Side-chain replacements in a nanobody against a SmpA/OmlA domain protein

The target is a lipoprotein SmpA/OmlA domain-containing protein from Xanthomonadaceae.

Target sequence: MHIRILQIFFLVTLTSYSSSAVSSPLLSSLAAELRAMRALPMATPTNARCPSDTAPLIGLSQNQLQVALGKPDFINKSDRSWTYFFTSPVPPHQFGGGYPELSFAIGTTKRVVNVTCHYSR

Starting nanobody, numbered sequentially along the chain: QVKLQESGGGLVQPGESLTLSCAVSVRTFSTYAMGWYRQAPGKQREMVASILSDGRTFYLDSVKGRFTVSRDNTKNTVKLQMNSLKPEDTAIYYCNAFRFVDFTELEYWGQGTQVTVSS

Folding the sequences together gives this model.
């Protein structure tokens, strides 16, 4: 009675293919736009607009946001959101002006679960 | 290797015009945000004008209406038309290319071209 022991080398290569989230054209465009506006003097008028579709930003990691967009202008700890003001530097204690506020809700896995954009009041 | 080469600087009188040009040797030029920065002696470098890959533009407020930035994605060039020049516009002008991709900032600077507006 010959028992052939088949040694199956199971090489489990978990290739998680993260499809193109890191190279998102929207994130690249937002990074370039914010960099240009943040290089202007404080309170320089700009004409930035909220993006029409923010779905490509869902699932980005907190680290990806920080590397691309830098330090958020506001962090709401109660809802774990990071907000970026898409304008030139805002003077202290000046609220509103009609610029886009892009807010990222960060889930418990440190990934973006929702994105909203509204114009400041 | 990416190279940015500015041209068109010089000495002019107040109220005259200059056109700066920047030739960019990169395969994917249309994906870069382009900008013009300037630095006067003893001052910090400041952004003067930028043009994004989608054609949107941003200007330093003191140059709005006098300066116009444009790009030609077929010739890989960015230009700065400077009209109604003032002595305060005297500086070295630098071309800048910027793109963010794959956790990396790609940024390149030209060597600069001098613009002098006599007083």
């Amino acid at each position: 009675m010959h028992i052939r022991i088949l040694q199956i080398f199971f090489l489990v290569t978990l290739t998680s293919y993260s499809s193109s989230a890191v190279s998102s054209p929207l994130l690249s465009s937002l990074a370039a736009e914010l960099r240009a506006m943040r290089a202007l003097p404080m309170a320089t008028p700009t004409n930035a607009r909220c993006p029409s579709d923010t779905a490509p930003l869902i699932g980005l990691s907190q680290n990806q946001l920080q590397v691309a967009l830098g330090k958020p202008d506001f962090i709401n700890k109660s809802d774990r959101s990071w907000t970026y003001f898409f304008t030139s530097p805002v003077p202290p204690h000046q609220f509103g002006g009609g610029y886009p506020e892009l807010s990222f809700a960060i889930g418990t896995t440190k990934r973006v679960v929702n994105v909203t954009c509204h114009y400041s009041r | 290797q990416v190279k940015l080469q500015e041209s068109g600087g010089g000495l002019v009188q107040p109220g005259e015009s200059l056109t700066l040009s920047c030739a960019v040797s990169v395969r994917t030029f249309s994906t870069y945000a382009m900008g013009w920065y300037r630095q006067a002696p003893g001052k910090q470098r400041e952004m003067v004008a930028s043009i994004l890959s989608d054609g949107r533009t941003f200007y330093l407020d003191s140059v709005k209406g006098r300066f116009t930035v444009s790009r030609d994605n077929t010739k890989n060039t960015v230009k700065l038309q400077m009209n109604s020049l003032k002595p305060e516009d005297t500086a070295i002008y630098y071309c800048n290319a910027f793109r963010f991709v794959d956790f990396t900032e790609l940024e390149y600077w030209g060597q600069g071209t001098q613009v002098t507006v006599s007083s």

All structures and outcomes described here come from computation, and none has been measured by experiment.

1. The first mutant carries V101F in CDR3 and is predicted to bind far less well than the starting design, our initial reference. Binder V101 only grazes target S23. With phenylalanine there, the complex cannot be placed reliably. The ring may be too bulky for this spot, but such a faint original contact does little to explain the loss. V101 stays.

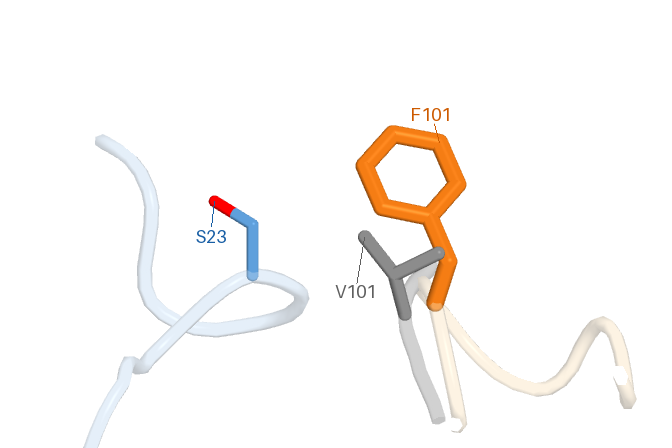
V101F overlaid on the reference pose near target S23, with the old side chain gray, the new one orange and target residues blue. Each close-up shows one of several predicted models, with close polar atoms joined by dashes; the description keeps to bonds found in a majority of the models.

2. Here F58Y, in CDR2, is examined, and predicted binding is essentially unaffected. Binder F58 rests against A36 and M37 of a target helix. Tyrosine keeps M37, gives up A36, and both touches and hydrogen-bonds to target E33. The new bond may simply offset the lost nonpolar contact and the cost of taking a hydroxyl out of water. The reference keeps F58.

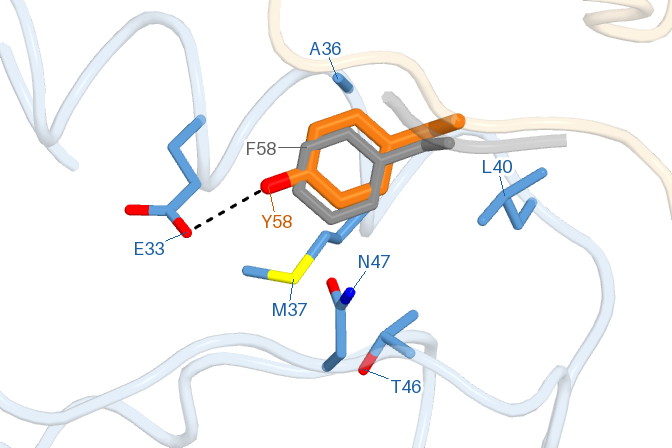
F58Y with target E33, A36, M37 and L40.

3. A33F with E107F on the binder: predicted binding is far down against the reference. Binder A33, in CDR1, lightly touches target A32, while binder E107, in CDR3, forms a salt bridge with target R35. The mutant has no dependable binding mode. A ring at 33 could crowd the helix, and a ring at 107 removes a charge pair, so either could be responsible. Neither is kept.

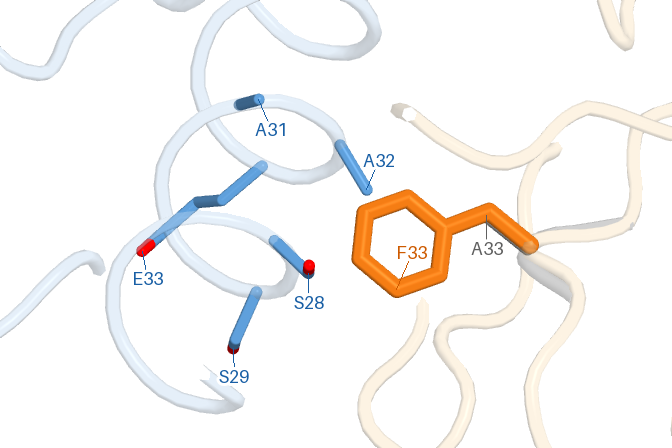
A33F overlaid on the reference pose, with target S29, A31, A32 and E33.

4. In silico, the affinity of the N96D and F100V mutant improves over the reference. Both positions lie in CDR3. Binder N96 has no lasting contact with the target, whereas aspartate forms a salt bridge with target R35. Binder F100 lies against target L27, A31, V67 and A68. The smaller valine retains A31 and A68, along with the backbone hydrogen bond to target S28. A second carboxylate for R35 is a plausible source of the gain, although the pair cannot be separated. This mutant becomes the reference.

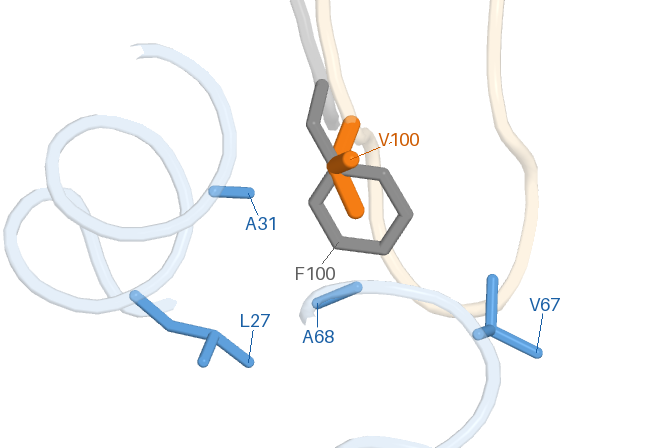
F100V with target L27, A31, V67 and A68.

5. For this binder, R56Y with D96G is predicted to hinder binding severely. In the reference, R56 in CDR2 pairs with target E33, and D96 pairs with target R35. The replacements remove both of these charges, and no credible complex emerges. This suggests that charge pairing with the helix matters, without telling us how much each bridge contributes. The reference is unchanged.

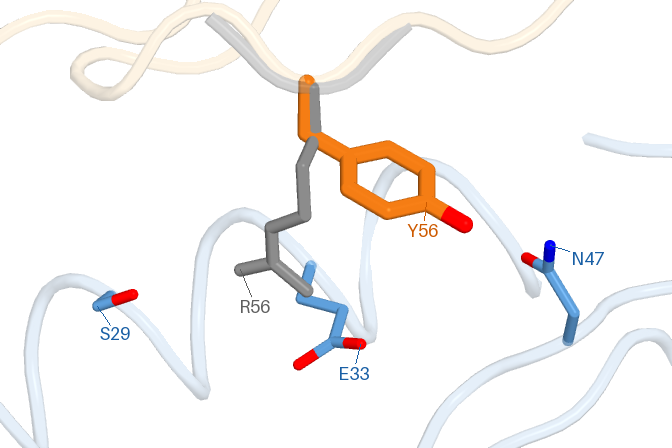
R56Y overlaid on the reference pose, with target S29, E33 and N47.

6. This mutant carries F98L and D102G, both in CDR3, and falls far below the reference in predicted binding. Binder F98 covers target A31, A32 and R35, and binder D102 touches target V22. After the replacements, the binder's placement is uncertain. Leucine lacks the broad, flat face of phenylalanine, and glycine may loosen the loop, but this mutant alone cannot distinguish those explanations. Both are discarded.

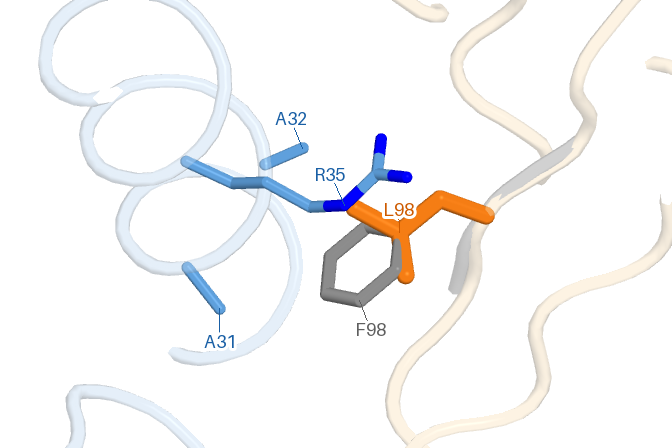
F98L overlaid on the reference pose, with target A31, A32 and R35.

7. Here V100P is examined, and predicted binding is diminished. Proline preserves valine's backbone hydrogen bond to target S28 and its contacts with A31 and A68, and adds packing against S28. Elsewhere, binder R56 gains packing against target E33, while binder F103 loses target Q64. Proline restricts the backbone, so it may shift the neighbouring part of CDR3 at a cost that outweighs the added contacts. V100 remains.

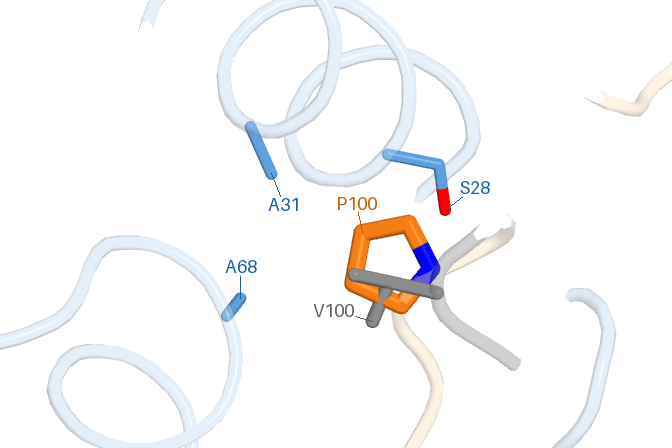
V100P with target S28, A31 and A68.

8. F98L with D102R on the binder: computed binding is far below that of the reference. The residues replaced are again F98, over target A31, A32 and R35, and D102, beside target V22. No trustworthy arrangement of the complex is found. Glycine and arginine at 102 are very different, yet the result is the same, so suspicion falls on the shared F98L. The reference stands.

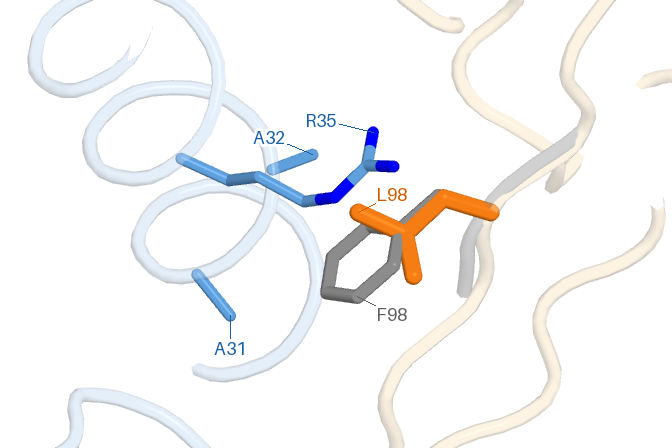
F98L laid onto the reference pose beside target A31, A32 and R35.

9. In silico, the affinity of the T104I mutant is on par with the reference. Binder T104, in CDR3, only brushes target V67, and isoleucine does the same. A more hydrophobic side chain probably offers little when it is not brought firmly against the target. T104 is retained.

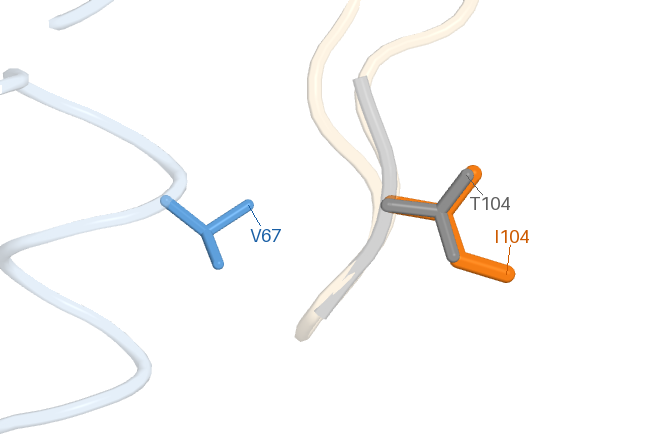
T104I with target V67.

10. For this binder, D54K with F58Y, both in CDR2, is predicted to hinder binding. Binder D54 has a marginal contact with target S29, and lysine finds no stable partner. Y58 again trades target A36 for packing and a hydrogen bond with E33, keeps M37, and now reaches T46. Binder R56 also gains hydrogen bonds to target N47, including its backbone. Since F58Y alone is neutral in the starting design, the charge reversal at 54 is the likelier cause, though the contacts do not show why. Neither is carried forward.

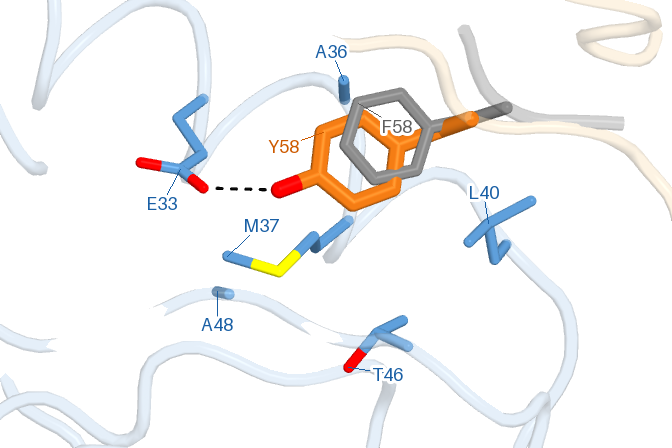
F58Y with target E33, A36, M37, L40 and T46.

11. This mutant carries Y59I, in CDR2, and is predicted to outperform the reference. Tyrosine and isoleucine alike make only a glancing contact with target L40, so the contacts do not explain the gain. An indirect effect on the neighbouring binder residues F58 and L60, which both meet the target, is one possibility. The mutant becomes the reference.

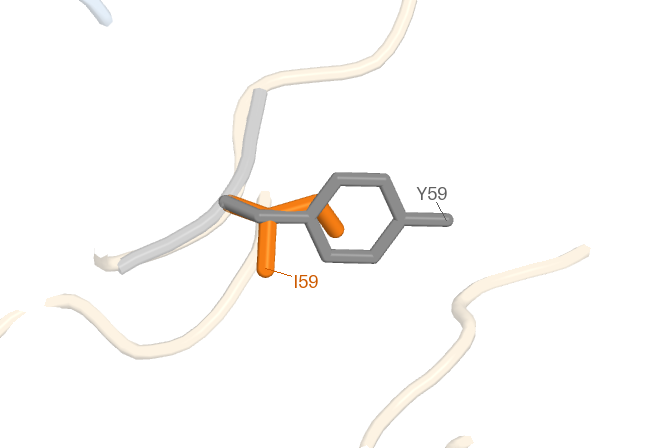
Y59I, with no target residue close enough to be drawn.

12. Here F103M, in CDR3, is examined, and predicted binding is about the same. Binder F103 lies against target Q64. Methionine maintains that contact and also reaches target N63. A long, flexible side chain can apparently stand in for the ring here, but the extra contact brings no clear benefit. The reference keeps F103.

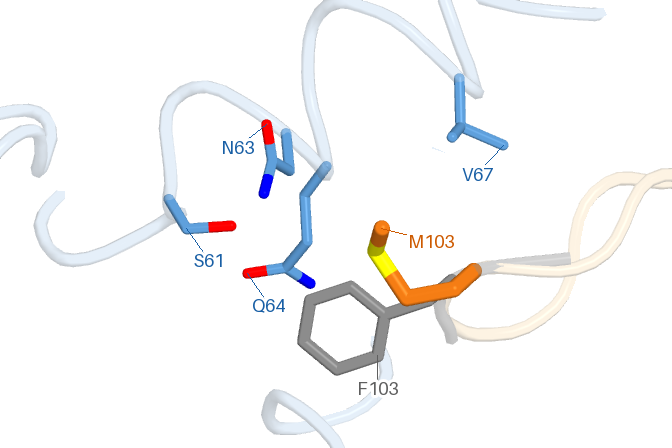
F103M with target S61, N63, Q64 and V67.

13. F98L alone on the binder: predicted binding is sharply down against the reference. Here binder F98 lies over target A32 and R35, and with leucine the complex loses its well-defined arrangement. This mutant isolates the replacement and shows that it is enough to cause the loss. Hydrophobicity alone seems insufficient: a flat ring probably covers the small alanine and the long arginine side chain in a way that branched leucine cannot. F98 stays.

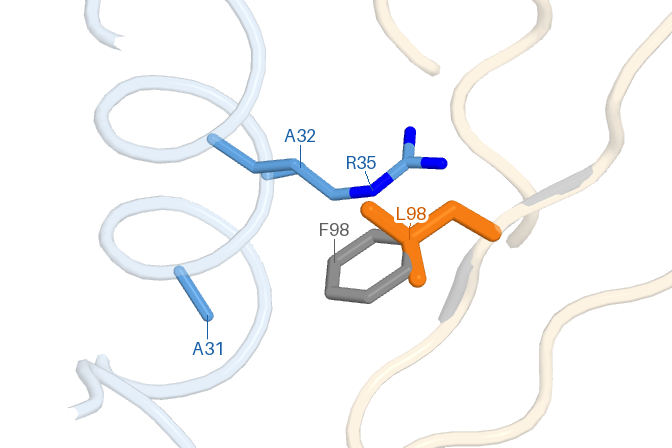
F98L superposed on the reference pose, with target A31, A32 and R35.

14. In silico, the affinity of the L52R and F103L mutant declines steeply relative to the reference. Binder L52, in CDR2, sits against target A32 and E33, and binder F103 against target Q64. The mutant cannot be positioned with any certainty. Arginine might in principle pair with E33, but it also brings a long, charged group to a spot filled by a compact nonpolar one. Since 103 tolerates methionine, L52R is the stronger suspect, though F103L is not cleared. Both are dropped.

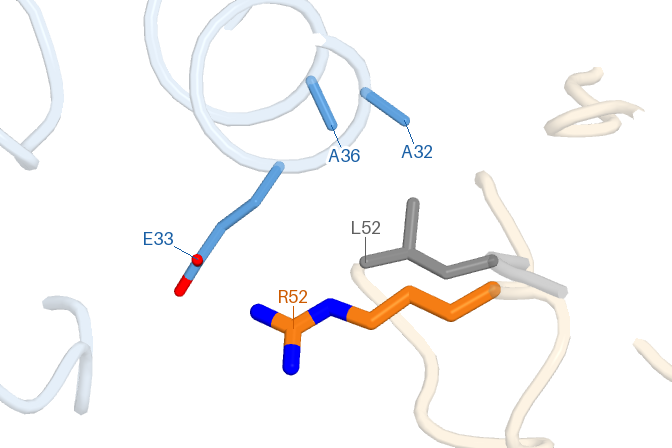
L52R overlaid on the reference pose, with target A32, E33 and A36.

15. For this binder, D96N with F98L is predicted to hinder binding greatly. Restoring asparagine removes the charge that binder D96 offers target R35, while leucine removes the ring over target A32 and R35. Again no reliable complex is obtained. Because F98L does this by itself, we learn nothing separate about D96N. The reference is unchanged.

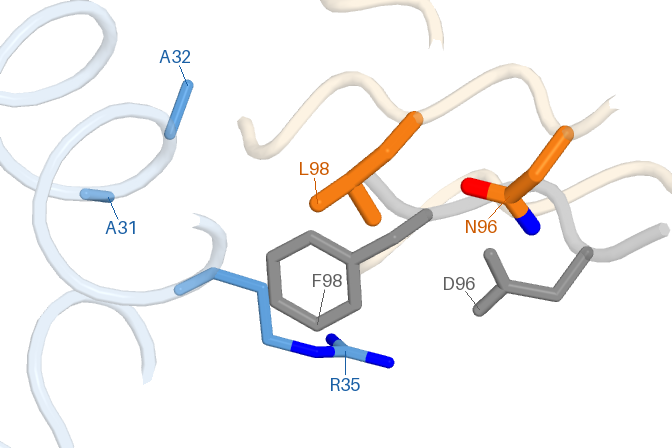
F98L and D96N with target A31, A32 and R35.

16. This mutant carries F103Y and E105A, both in CDR3, and outperforms the reference in predicted binding. Binder Y103 lies against target Q64 as phenylalanine does, and A105, like the glutamate it replaces, only skims target V67. Nearby, binder V100 gains packing against target S28 and loses A31. These small shifts do not clearly account for the gain. A hydroxyl may suit the polar surroundings of Q64, or removing the charge at 105 may help the loop settle, but neither replacement is tested alone. This mutant becomes the reference.

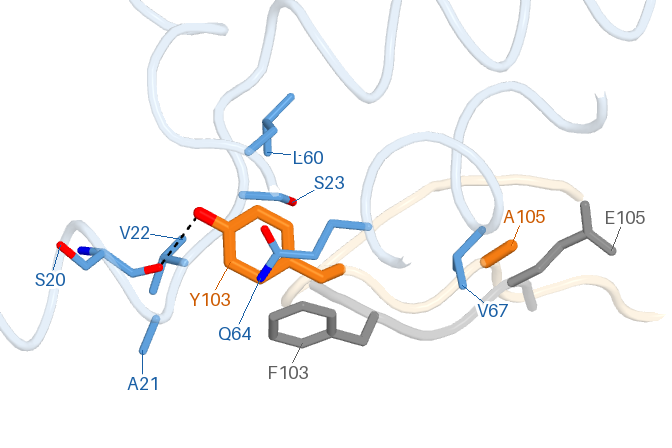
F103Y and E105A with target V22, S23, Q64 and V67.

17. Here R56W with Y103G is examined, and predicted binding is greatly diminished. Tryptophan cannot reproduce the salt bridge from binder R56 to target E33, and glycine has no side chain to lay against target Q64 as Y103 does. The binding mode becomes indeterminate. Either loss could be responsible, and neither replacement is kept.

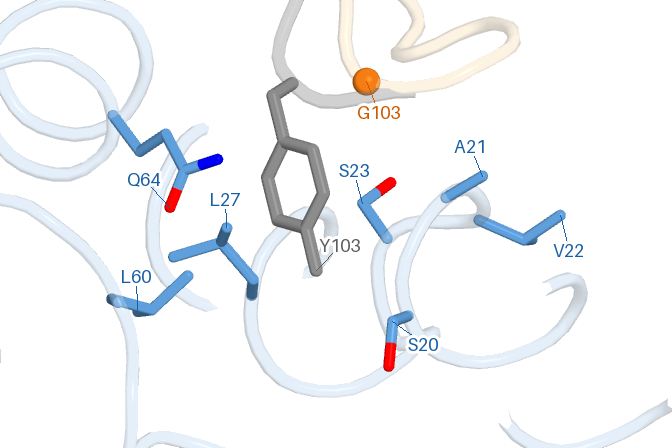
Y103G overlaid on the reference pose, with target V22, S23, L27 and Q64.

The best design overall is mutant 16, which differs from the start by Y59I, N96D, F100V, F103Y and E105A. It is predicted to bind far better than the starting nanobody, and its interface is modelled with confidence.

Final sequence: QVKLQESGGGLVQPGESLTLSCAVSVRTFSTYAMGWYRQAPGKQREMVASILSDGRTFILDSVKGRFTVSRDNTKNTVKLQMNSLKPEDTAIYYCDAFRVVDYTALEYWGQGTQVTVSS

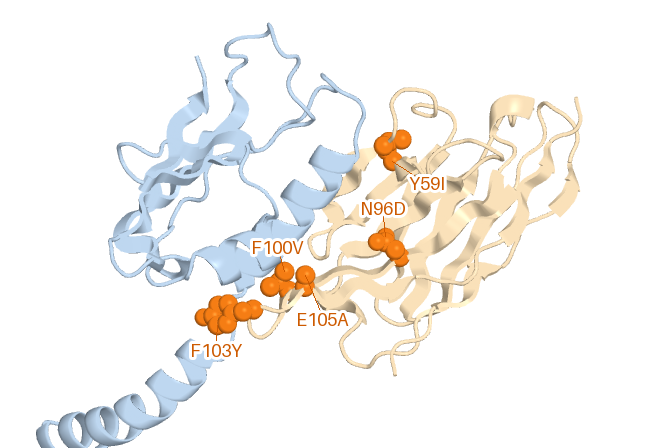
The whole final complex, with the target pale blue, the binder pale orange and the side chains that differ from the start as orange spheres.

The predictions favor a binder that covers the target's alanine-rich helix with nonpolar side chains and matches its charges. Binder F98 lies over target A31, A32 and R35, and its aromatic ring is the best-supported requirement. Binder L52 covers target A32 and E33, while F58 covers A36 and M37 and can also be tyrosine. From the framework, M47 meets target A36, A39 and L40, and L60 meets P41, although neither is varied here. The favored charges are acidic D96 and E107 facing target R35, and basic R56 facing target E33.

In the rest of CDR3, a compact valine suffices at 100, touching target S28 and A68 and hydrogen-bonding to S28 through its backbone. The backbone of D102 bonds to target S23. Position 103 accepts phenylalanine, methionine or tyrosine against target Q64. At the margins, the predictions favor isoleucine at 59 and, together with Y103, alanine at 105.

The clearest replacements to avoid are leucine at 98, phenylalanine at 101 and proline at 100. Removing the salt-bridging charges, or introducing phenylalanine at 33, arginine at 52, lysine at 54 or glycine at 103, also looks unfavorable, but that evidence comes only from double mutants.